This handout follows a nanobody, a small single-domain antibody fragment, as it is altered step by step to bind a bacterial thioesterase. Thioesterases are enzymes that split thioester bonds. The target chain, which may be one domain of a longer protein, reads: MFNSKVTIKSLNKLRNNMVGHVGIEFLEVSEGFIKASMPVDERTTQPFGLLHGGASVVLAETLCSVGALLHIDQEDQVAVGQEINANHIKSVKNGLVYGEAKAIHMGKKTHVWETRIVDEENQLICISRMTVAIITKKK

The nanobody at the outset reads: QVQLVESGGGLVQPRGSLRLSCAASGFTSILDGMSWYRQAPGKEREMVSTISRSGSYTNYSDSVKGRFTISRDNAKNTVYLHMNSLKPEDTAVYYCNARYRRERPWGQGTQVTVSS

Structure prediction before any mutation:
């Protein structure tokens, strides 16, 4: 059940961690959907100055994990990443990339989310799928 | 429909300064990101600078770093390009571009001419 009271402003306040460290900024959230931008700069590039493939995975992981968290009963449950895969399609030197994650399946014990990441020109740079485990909290 | 209107272009001496503005309208939420591009005669359109929704991230092409500054005023839905130390090679039509949902609306452009 989607928490419709969450705002982008409130989500962006919770970035005192890796999410904020790499510059991820949440842009939109709704039922089954979450979107963010991430910069391509010294925080996210590999030694040759291109966006690190792992940075794209951080963006995808973040979107899917937050997306799942917003669709569970957080008093009784936690969302934990179980598997993520990614195919890197196109390199990027600078600017912003934009990730959109959509829920493919939201079951009682698992979610499957797909993330598409595009560059400033809307060209696909990464496609990713993540399985999120939904675990009941211990007393 | 999202509309972007650039202003502030003109003729300027080398080492001079200009401030371009891009006012955005026709939408119900803050735009995701905003950018300045330029196109000189006979050349491909190139990115000049980009700014994130909050303004927390800015980026510049190597040719303008240290001379140009991008900023935005979200209350006015306006992005600015402060251009200092202008050179003849900065002569171009400057376009504002925004990202709104999955669309990338463009302005009509404003001419910047740096003499000689």
């Amino acid at each position: 059940m989607f928490n419709s009271k969450v705002t982008i402003k409130s989500l962006n306040k919770l970035r005192n961690n890796m999410v904020g460290h790499v510059g991820i900024e949440f842009l939109e959230v709704s039922e089954g959907f979450i979107k963010a931008s991430m910069p391509v700069d010294e925080r996210t590039t590999q030694p040759f100055g291109l966006l690190h493939g792992g940075a794209s995975v951080v963006l995808a992981e973040t979107l899917c994990s937050v997306g799942a968290l917003l669709h569970i009963d957080q008093e009784d449950q936690v969302a934990v990443g179980q598997e993520i895969n990614a195919n890197h399609i196109k390199s990027v030197k600078n600017g912003l990339v934009y990730g959109e994650a959509k829920a493919i399946h939201m079951g009682k014990k698992t979610h499957v989310w797909e993330t598409r990441i595009v560059d400033e020109e809307n060209q696909l740079i990464c496609i990713s799928r993540m399985t999120v485990a939904i675990i009941t909290k211990k007393k | 429909q999202v509309q972007l209107v650039e202003s502030g272009g003109g003729l300027v001496q080398p080492r001079g300064s200009l401030r371009l503005s891009c006012a955005a309208s026709g939408f119900t939420s803050i735009l995701d990101g905003m950018s300045w591009y330029r196109q000189a005669p006979g050349k491909e359109r190139e990115m000049v600078s980009t700014i994130s929704r909050s303004g927390s991230y800015t980026n510049y092409s190597d040719s303008v770093k240290g001379r140009f500054t991008i900023s935005r005023d979200n209350a006015k839905n306006t992005v600015y390009l402060h251009m200092n130390s202008l050179k003849p090679e900065d002569t171009a039509v400057y376009y504002c571009n925004a990202r709104y949902r999955r669309e990338r609306p463009w302005g009509q452009g404003t001419q910047v001419t740096v003499s000689s």

Residues are numbered sequentially along each chain. Every structure here is a model, and every change in binding is a computed prediction that no experiment has tested.

The starting design lays three loops on the target. In CDR1, D32 packs on the target's L27 and forms a salt bridge with its K35, both on strands. In CDR2, R53 also reaches L27, S54 hydrogen-bonds to E25, S52 packs on L96, and Y57 packs on P39, D41, G95 and L96. CDR3 is rich in arginine: R99 and R104 meet a target loop carrying D119, E120, E121 and N122, while R101 and R102 sit nearby. Each variant below changes the best design so far, and replaces it only if it ranks better.

What happens with R to E at position 99 and R to L at position 104? R99 packs on the target's Y98 and E120, and its side chain hydrogen-bonds to N122 and to the backbone of D119 and E120. R104 packs on E120, bonds to its backbone and forms a salt bridge with E121. The variant ranks far worse, so the starting design stays. The model places neither new side chain reliably, so new contacts can't be read. A likely factor is charge: glutamate brings a negative group to an already acidic loop.

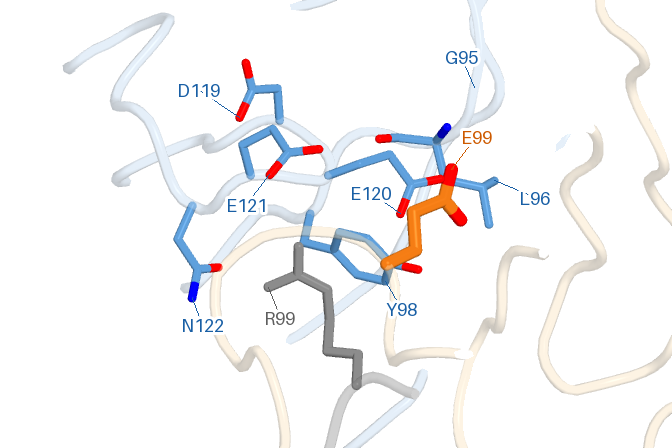
R to E at position 99, with the variant laid onto the earlier design's pose, near target residues Y98, D119, E120 and N122; the old side chain is gray, the new one orange and the target's residues blue. Dashes in these pictures mark polar contacts in a single prediction; the text follows the consensus of the predictions, so the two can differ.

What if R104 again becomes L, this time alongside R to G at position 53? R53 packs on the target's L27 and hydrogen-bonds to its backbone; R104 holds E120 and E121 as before. Computed binding goes down, and the starting design is kept. G53 has no steady contact with the target, and L104 packs on E121 and N122. Leucine has no charge to pair with E121, which may account for part of the drop, though the two substitutions can't be separated.

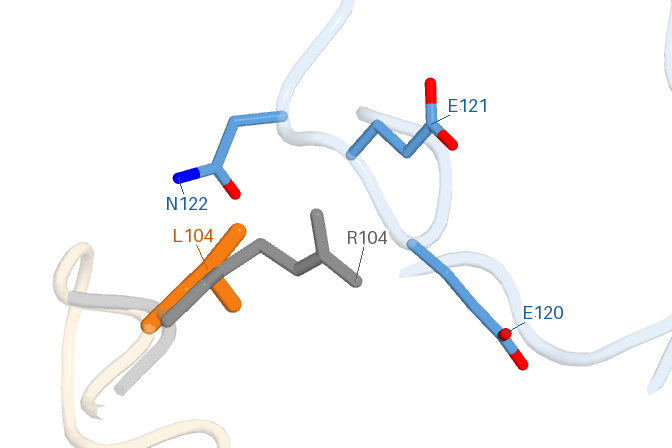
R to L at position 104, near target residues E120, E121 and N122.

How does the design respond to G to A at position 33 and S to M at position 54? G33 only grazes the target's Y98, while S54 hydrogen-bonds to E25 through both its side chain and its backbone. This variant ranks better and becomes the best design so far. M54 keeps the backbone bond and now packs on N12 and E25; A33 lightly touches L96 as well as Y98. Around them, S52, R53 and G55 all gain hydrogen bonds to E25, while D32 loses its packing on L27. Methionine's longer, greasier side chain probably helps by covering more surface, but the pair was tested together.

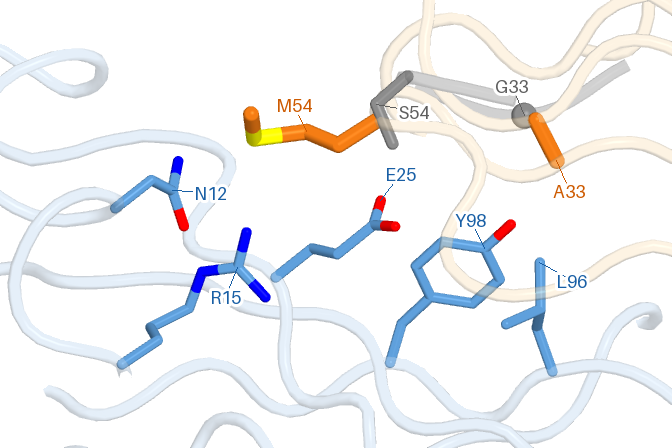
S to M at position 54 and G to A at position 33, near target residues N12, E25, L96 and Y98.

Can Y57 become F while R101 becomes L? Y57 packs on the target's P39, G95 and L96 and hydrogen-bonds to the backbone of G95. R101 has no steady contact in this design. The pair is predicted to impair binding, so it is dropped. F57 keeps all the packing but loses the bond to G95, as it must, since phenylalanine has no hydroxyl. That loss may matter, but R101L could also contribute.

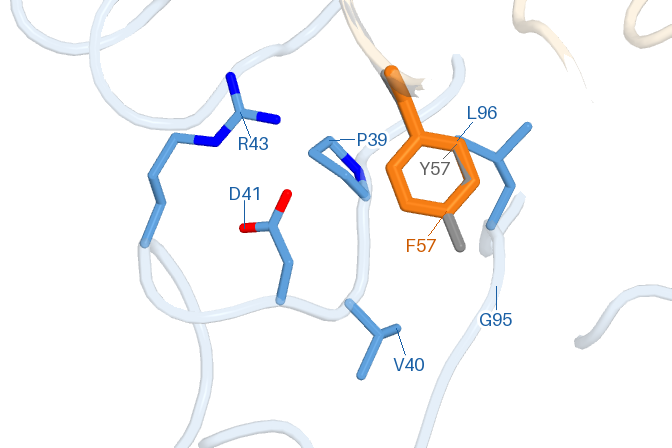
Y to F at position 57, near target residues P39, G95 and L96.

What does R to Y at position 99 do, combined with R to L at position 104? In the best design so far, R99 packs on the target's Y98 and hydrogen-bonds to N122 and the backbone of E120; R104 packs on E120 and bonds to its backbone. Computed binding goes down by a large margin, and the best design stands. Y99 still packs on Y98 but makes neither hydrogen bond, and L104 finds no steady partner. Swapping two positive charges for neutral groups beside an acidic loop is a plausible reason.

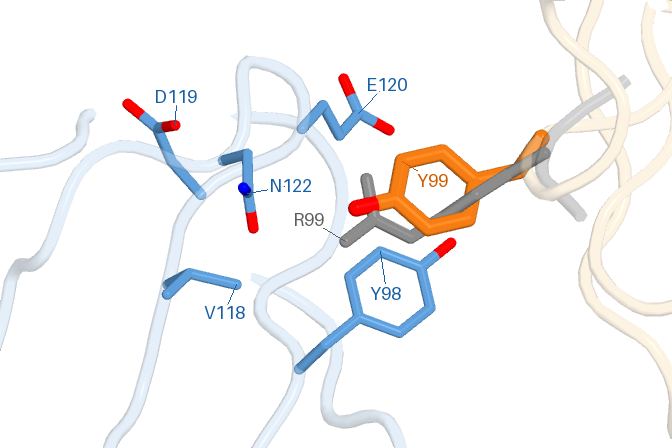
R to Y at position 99, near target residues Y98, E120 and N122.

What about M to F at position 54 together with R to N at position 99? M54 packs on the target's N12 and E25 and keeps its backbone bond to E25; R99 holds Y98, E120 and N122. The variant ranks worse and is not carried forward. F54 retains those contacts and adds packing on I8, whereas N99 is left with one hydrogen bond, to Y98. The shorter, uncharged asparagine is the likelier weak point, though no variant tests F54 alone.

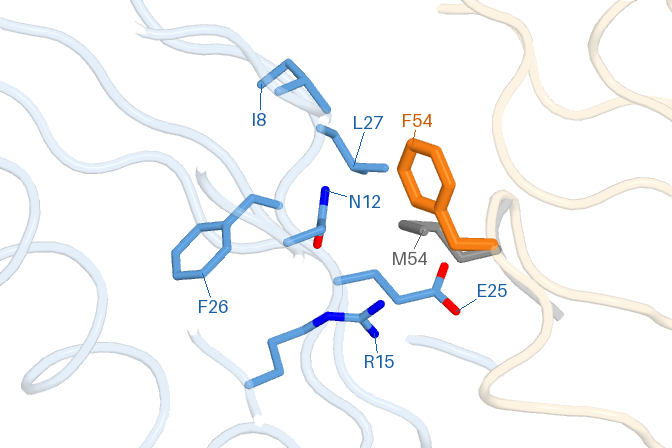
M to F at position 54, near target residues I8, N12 and E25.

Does lysine work at both 57 and 101, replacing Y and R? Y57 still packs on the target's P39, G95 and L96 and bonds to the backbone of G95, while R101 has no steady contact. The variant ranks far worse, leaving the best design unchanged. Neither lysine can be placed with confidence. Position 101 keeps its positive charge, so suspicion falls on the aromatic ring lost at 57, without proof.

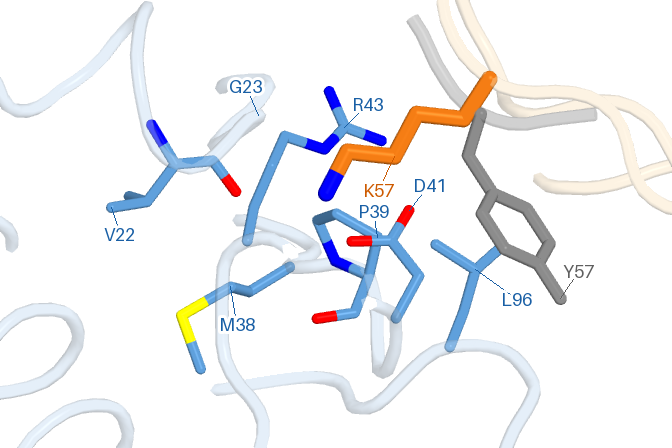
Y to K at position 57, with the variant laid onto the earlier design's pose, near target residues P39, D41, R43 and L96.

What if three CDR3 arginines change at once: R to F at position 99, R to G at 101 and R to K at 104? R99 packs on the target's Y98 and hydrogen-bonds to N122 and the backbone of E120; R104 packs on E120 and bonds to its backbone; R101 has no steady contact. The trio is predicted to diminish binding greatly, so it goes no further. F99 packs on Y98 and E120, K104 keeps its bond to the backbone of E120, and G101 just grazes K35. Phenylalanine can pack but can't replace arginine's hydrogen bonds, which may explain much of the fall.

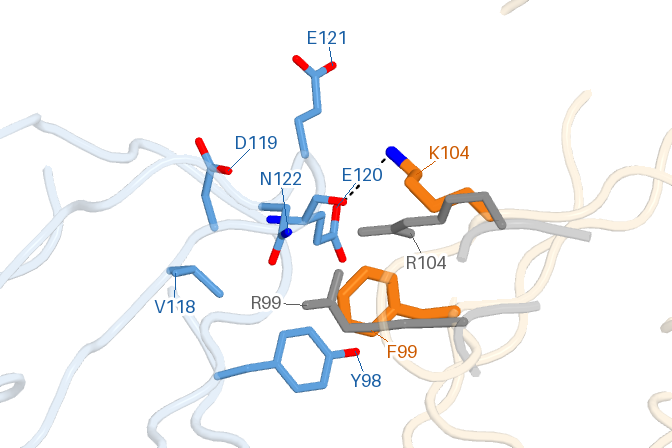
R to F at position 99 and R to K at position 104, near target residues Y98, E120, E121 and N122.

What follows from S to G at position 29 and R to G at position 53? S29 has no steady contact. R53 packs on the target's L27, bonds to its backbone, and hydrogen-bonds to E25 through its own backbone. The pair is predicted to improve binding and becomes the best design so far. G53 keeps only the backbone bond to E25, but the binder's I30 and D32 now pack on L27 and R104 bonds to N122; Y57 loses its bond to G95. Removing a bulky side chain may have given the neighbors room, though either glycine could be responsible.

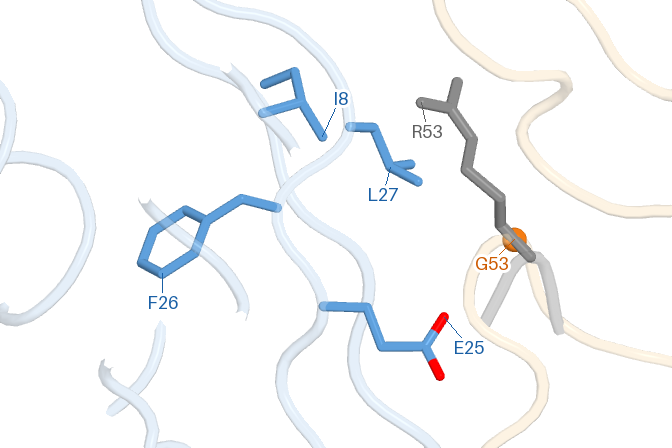
R to G at position 53, near target residues I8, E25 and L27.

Can larger, greasier side chains serve at D32 and G53, with D to W at position 32 and G to L at position 53? D32 packs on the target's L27 and Y98 and forms a salt bridge with K35; G53 offers its backbone bond to E25. Computed binding stays about level, so the best design is not replaced. W32 packs on L27, K35 and Y98, and L53 keeps the backbone bond while packing on L27. The added packing may roughly offset the lost salt bridge.

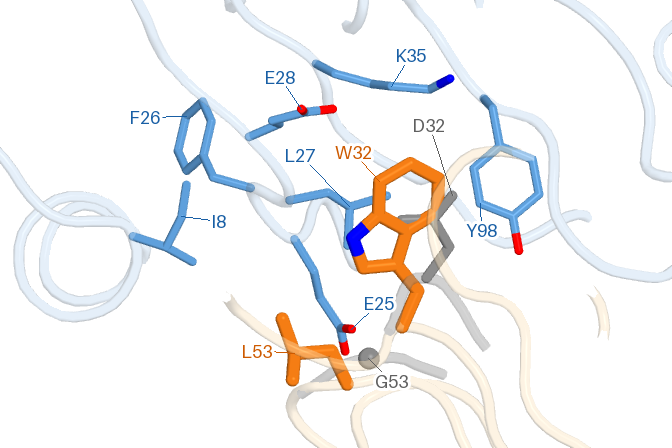
D to W at position 32 and G to L at position 53, near target residues E25, L27, K35 and Y98.

What if that same pair, D to W at 32 and G to L at 53, is joined by L to P at position 31? L31 has no steady contact with the target; D32 and G53 start from the contacts just described. This variant ranks better and becomes the best design so far. W32 packs on L27 and K35, and L53 again packs on L27 while holding E25 through its backbone. Because only L31P separates this variant from the previous one, the gain traces to that proline in this setting. Yet P31 touches nothing steadily, so the contacts don't explain its effect.

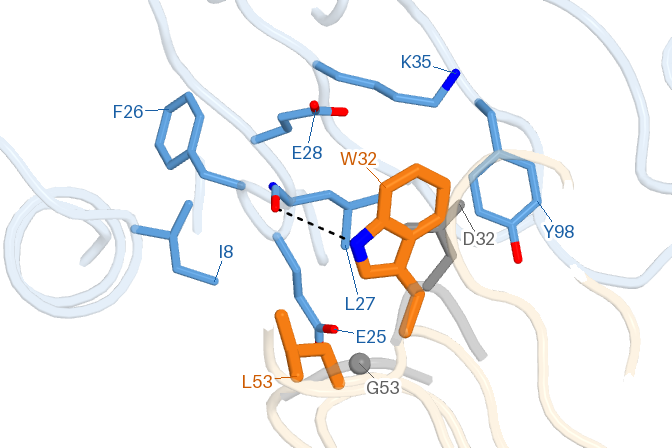
D to W at position 32 and G to L at position 53, in the variant that also carries L to P at position 31, near target residues E25, L27, K35 and Y98.

Is there space for A to F at position 33 and S to Q at position 52? A33 lightly touches the target's L96 and Y98, and S52 hydrogen-bonds to E25. The variant ranks far worse, and the best design stays. Neither new side chain has a trustworthy position. Both are larger than the ones they replace, so crowding is a reasonable guess.

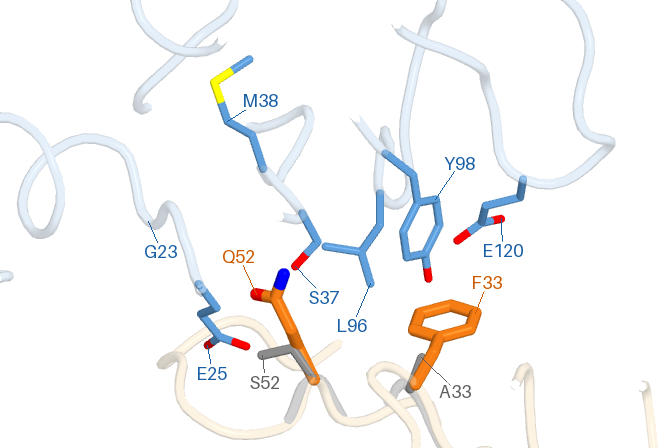
S to Q at position 52 and A to F at position 33, with the variant laid onto the earlier design's pose, near target residues E25, L96 and Y98.

How do G to N at position 55 and Y to E at position 57 fare? G55 makes a backbone hydrogen bond to the target's E25, and Y57 packs on P39, G95 and L96. Computed binding goes down sharply, so neither substitution is kept. The model can't settle where N55 or E57 lies. As with lysine earlier, position 57 loses its aromatic ring, a likely cost whichever charge replaces it, though N55 may share the blame.

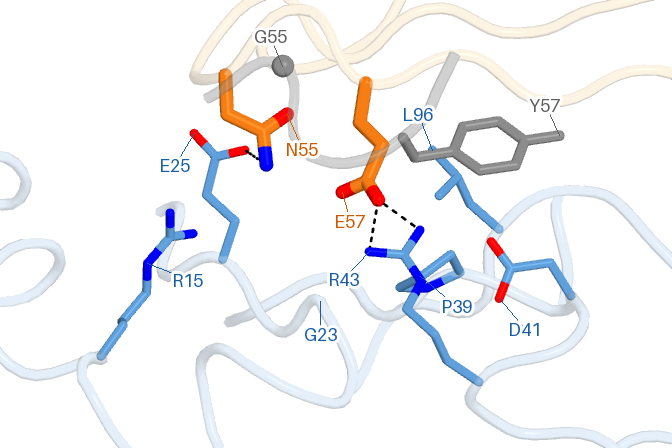
Y to E at position 57 and G to N at position 55, near target residues E25, P39, D41 and L96.

What if W32 returns to D while S56 becomes A? W32 packs on the target's L27 and K35. S56 bonds through its side chain to E25 and the backbone of G23, and through its backbone to E25 and R43. The variant ranks worse, and the best design holds. D32 regains its salt bridge with K35 and packs on L27 and Y98; A56 keeps the backbone bonds and packs on E25. Alanine lacks the hydroxyl behind the side-chain bonds, a probable cost, but the change at 32 may also count.

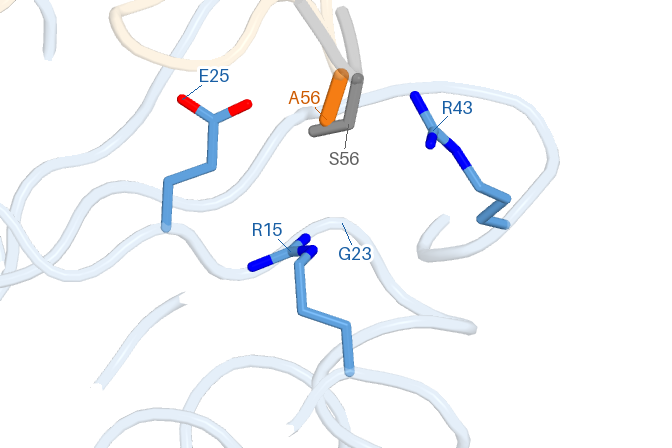
S to A at position 56, near target residues G23, E25 and R43.

And if W to D at position 32 comes with L to Q at position 53 and R to G at position 101? W32 packs on the target's L27 and K35, L53 packs on L27 and holds E25 through its backbone, and R101 now forms a salt bridge with E28. The trio is predicted to impair binding, so the best design is unchanged. D32 pairs with K35 and packs on L27, and Q53 keeps the contacts of L53, but G101 merely brushes K35. Losing the charge pair with E28 is one plausible cause among three changes.

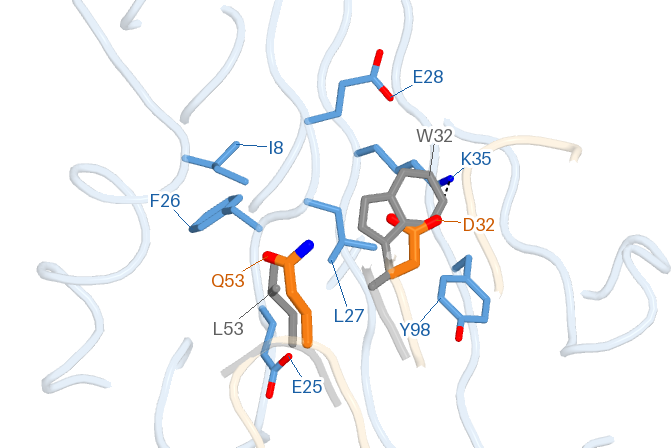
L to Q at position 53 and W to D at position 32, near target residues E25, L27, E28 and K35.

The best design overall is therefore the variant that brought in P31, W32 and L53, on top of G29, A33 and M54. It ranks far better than the starting design, and its modelled interface is confident. It reads: QVQLVESGGGLVQPRGSLRLSCAASGFTGIPWAMSWYRQAPGKEREMVSTISLMGSYTNYSDSVKGRFTISRDNAKNTVYLHMNSLKPEDTAVYYCNARYRRERPWGQGTQVTVSS

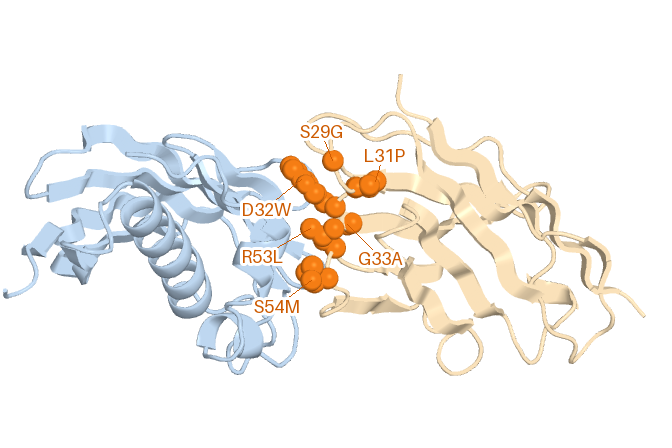
The whole final complex, with the target pale blue, the binder pale orange and the side chains that differ from the start shown as orange spheres.

What does this target want from a binder? The predictions favor a long, positively charged arginine at 99, packed on the target's Y98 and bonded to E120 and N122. Glutamate, tyrosine, asparagine and phenylalanine all rank worse there, though always alongside another change. At 57 they favor an aromatic ring against P39, G95 and L96, and both charged replacements come with large drops. The tyrosine's bond to G95 is absent from the final design, so the packing looks like the steadier need.

Around the target's E25, the predictions favor closely fitting CDR2 residues: a small serine at 52, glycine at 55 and serine at 56, with backbone bonds doing much of the work. A flexible, greasy methionine at 54 suits N12 and E25. Near L27, tryptophan at 32 and leucine at 53 pack well, but that pair alone ranks about level with aspartate and glycine; proline at 31 brings the clearest separate gain, for reasons the contacts don't show. A small residue at 33 looks safer than a bulky one, and arginine at 101 can pair with E28. The role of R104 remains open: changes there always accompany a drop, yet it has no steady contact in the final design. Above all, avoid negative charge facing the acidic loop at 119 to 121, loss of the ring at 57, and bulk where CDR2 sits close to the target.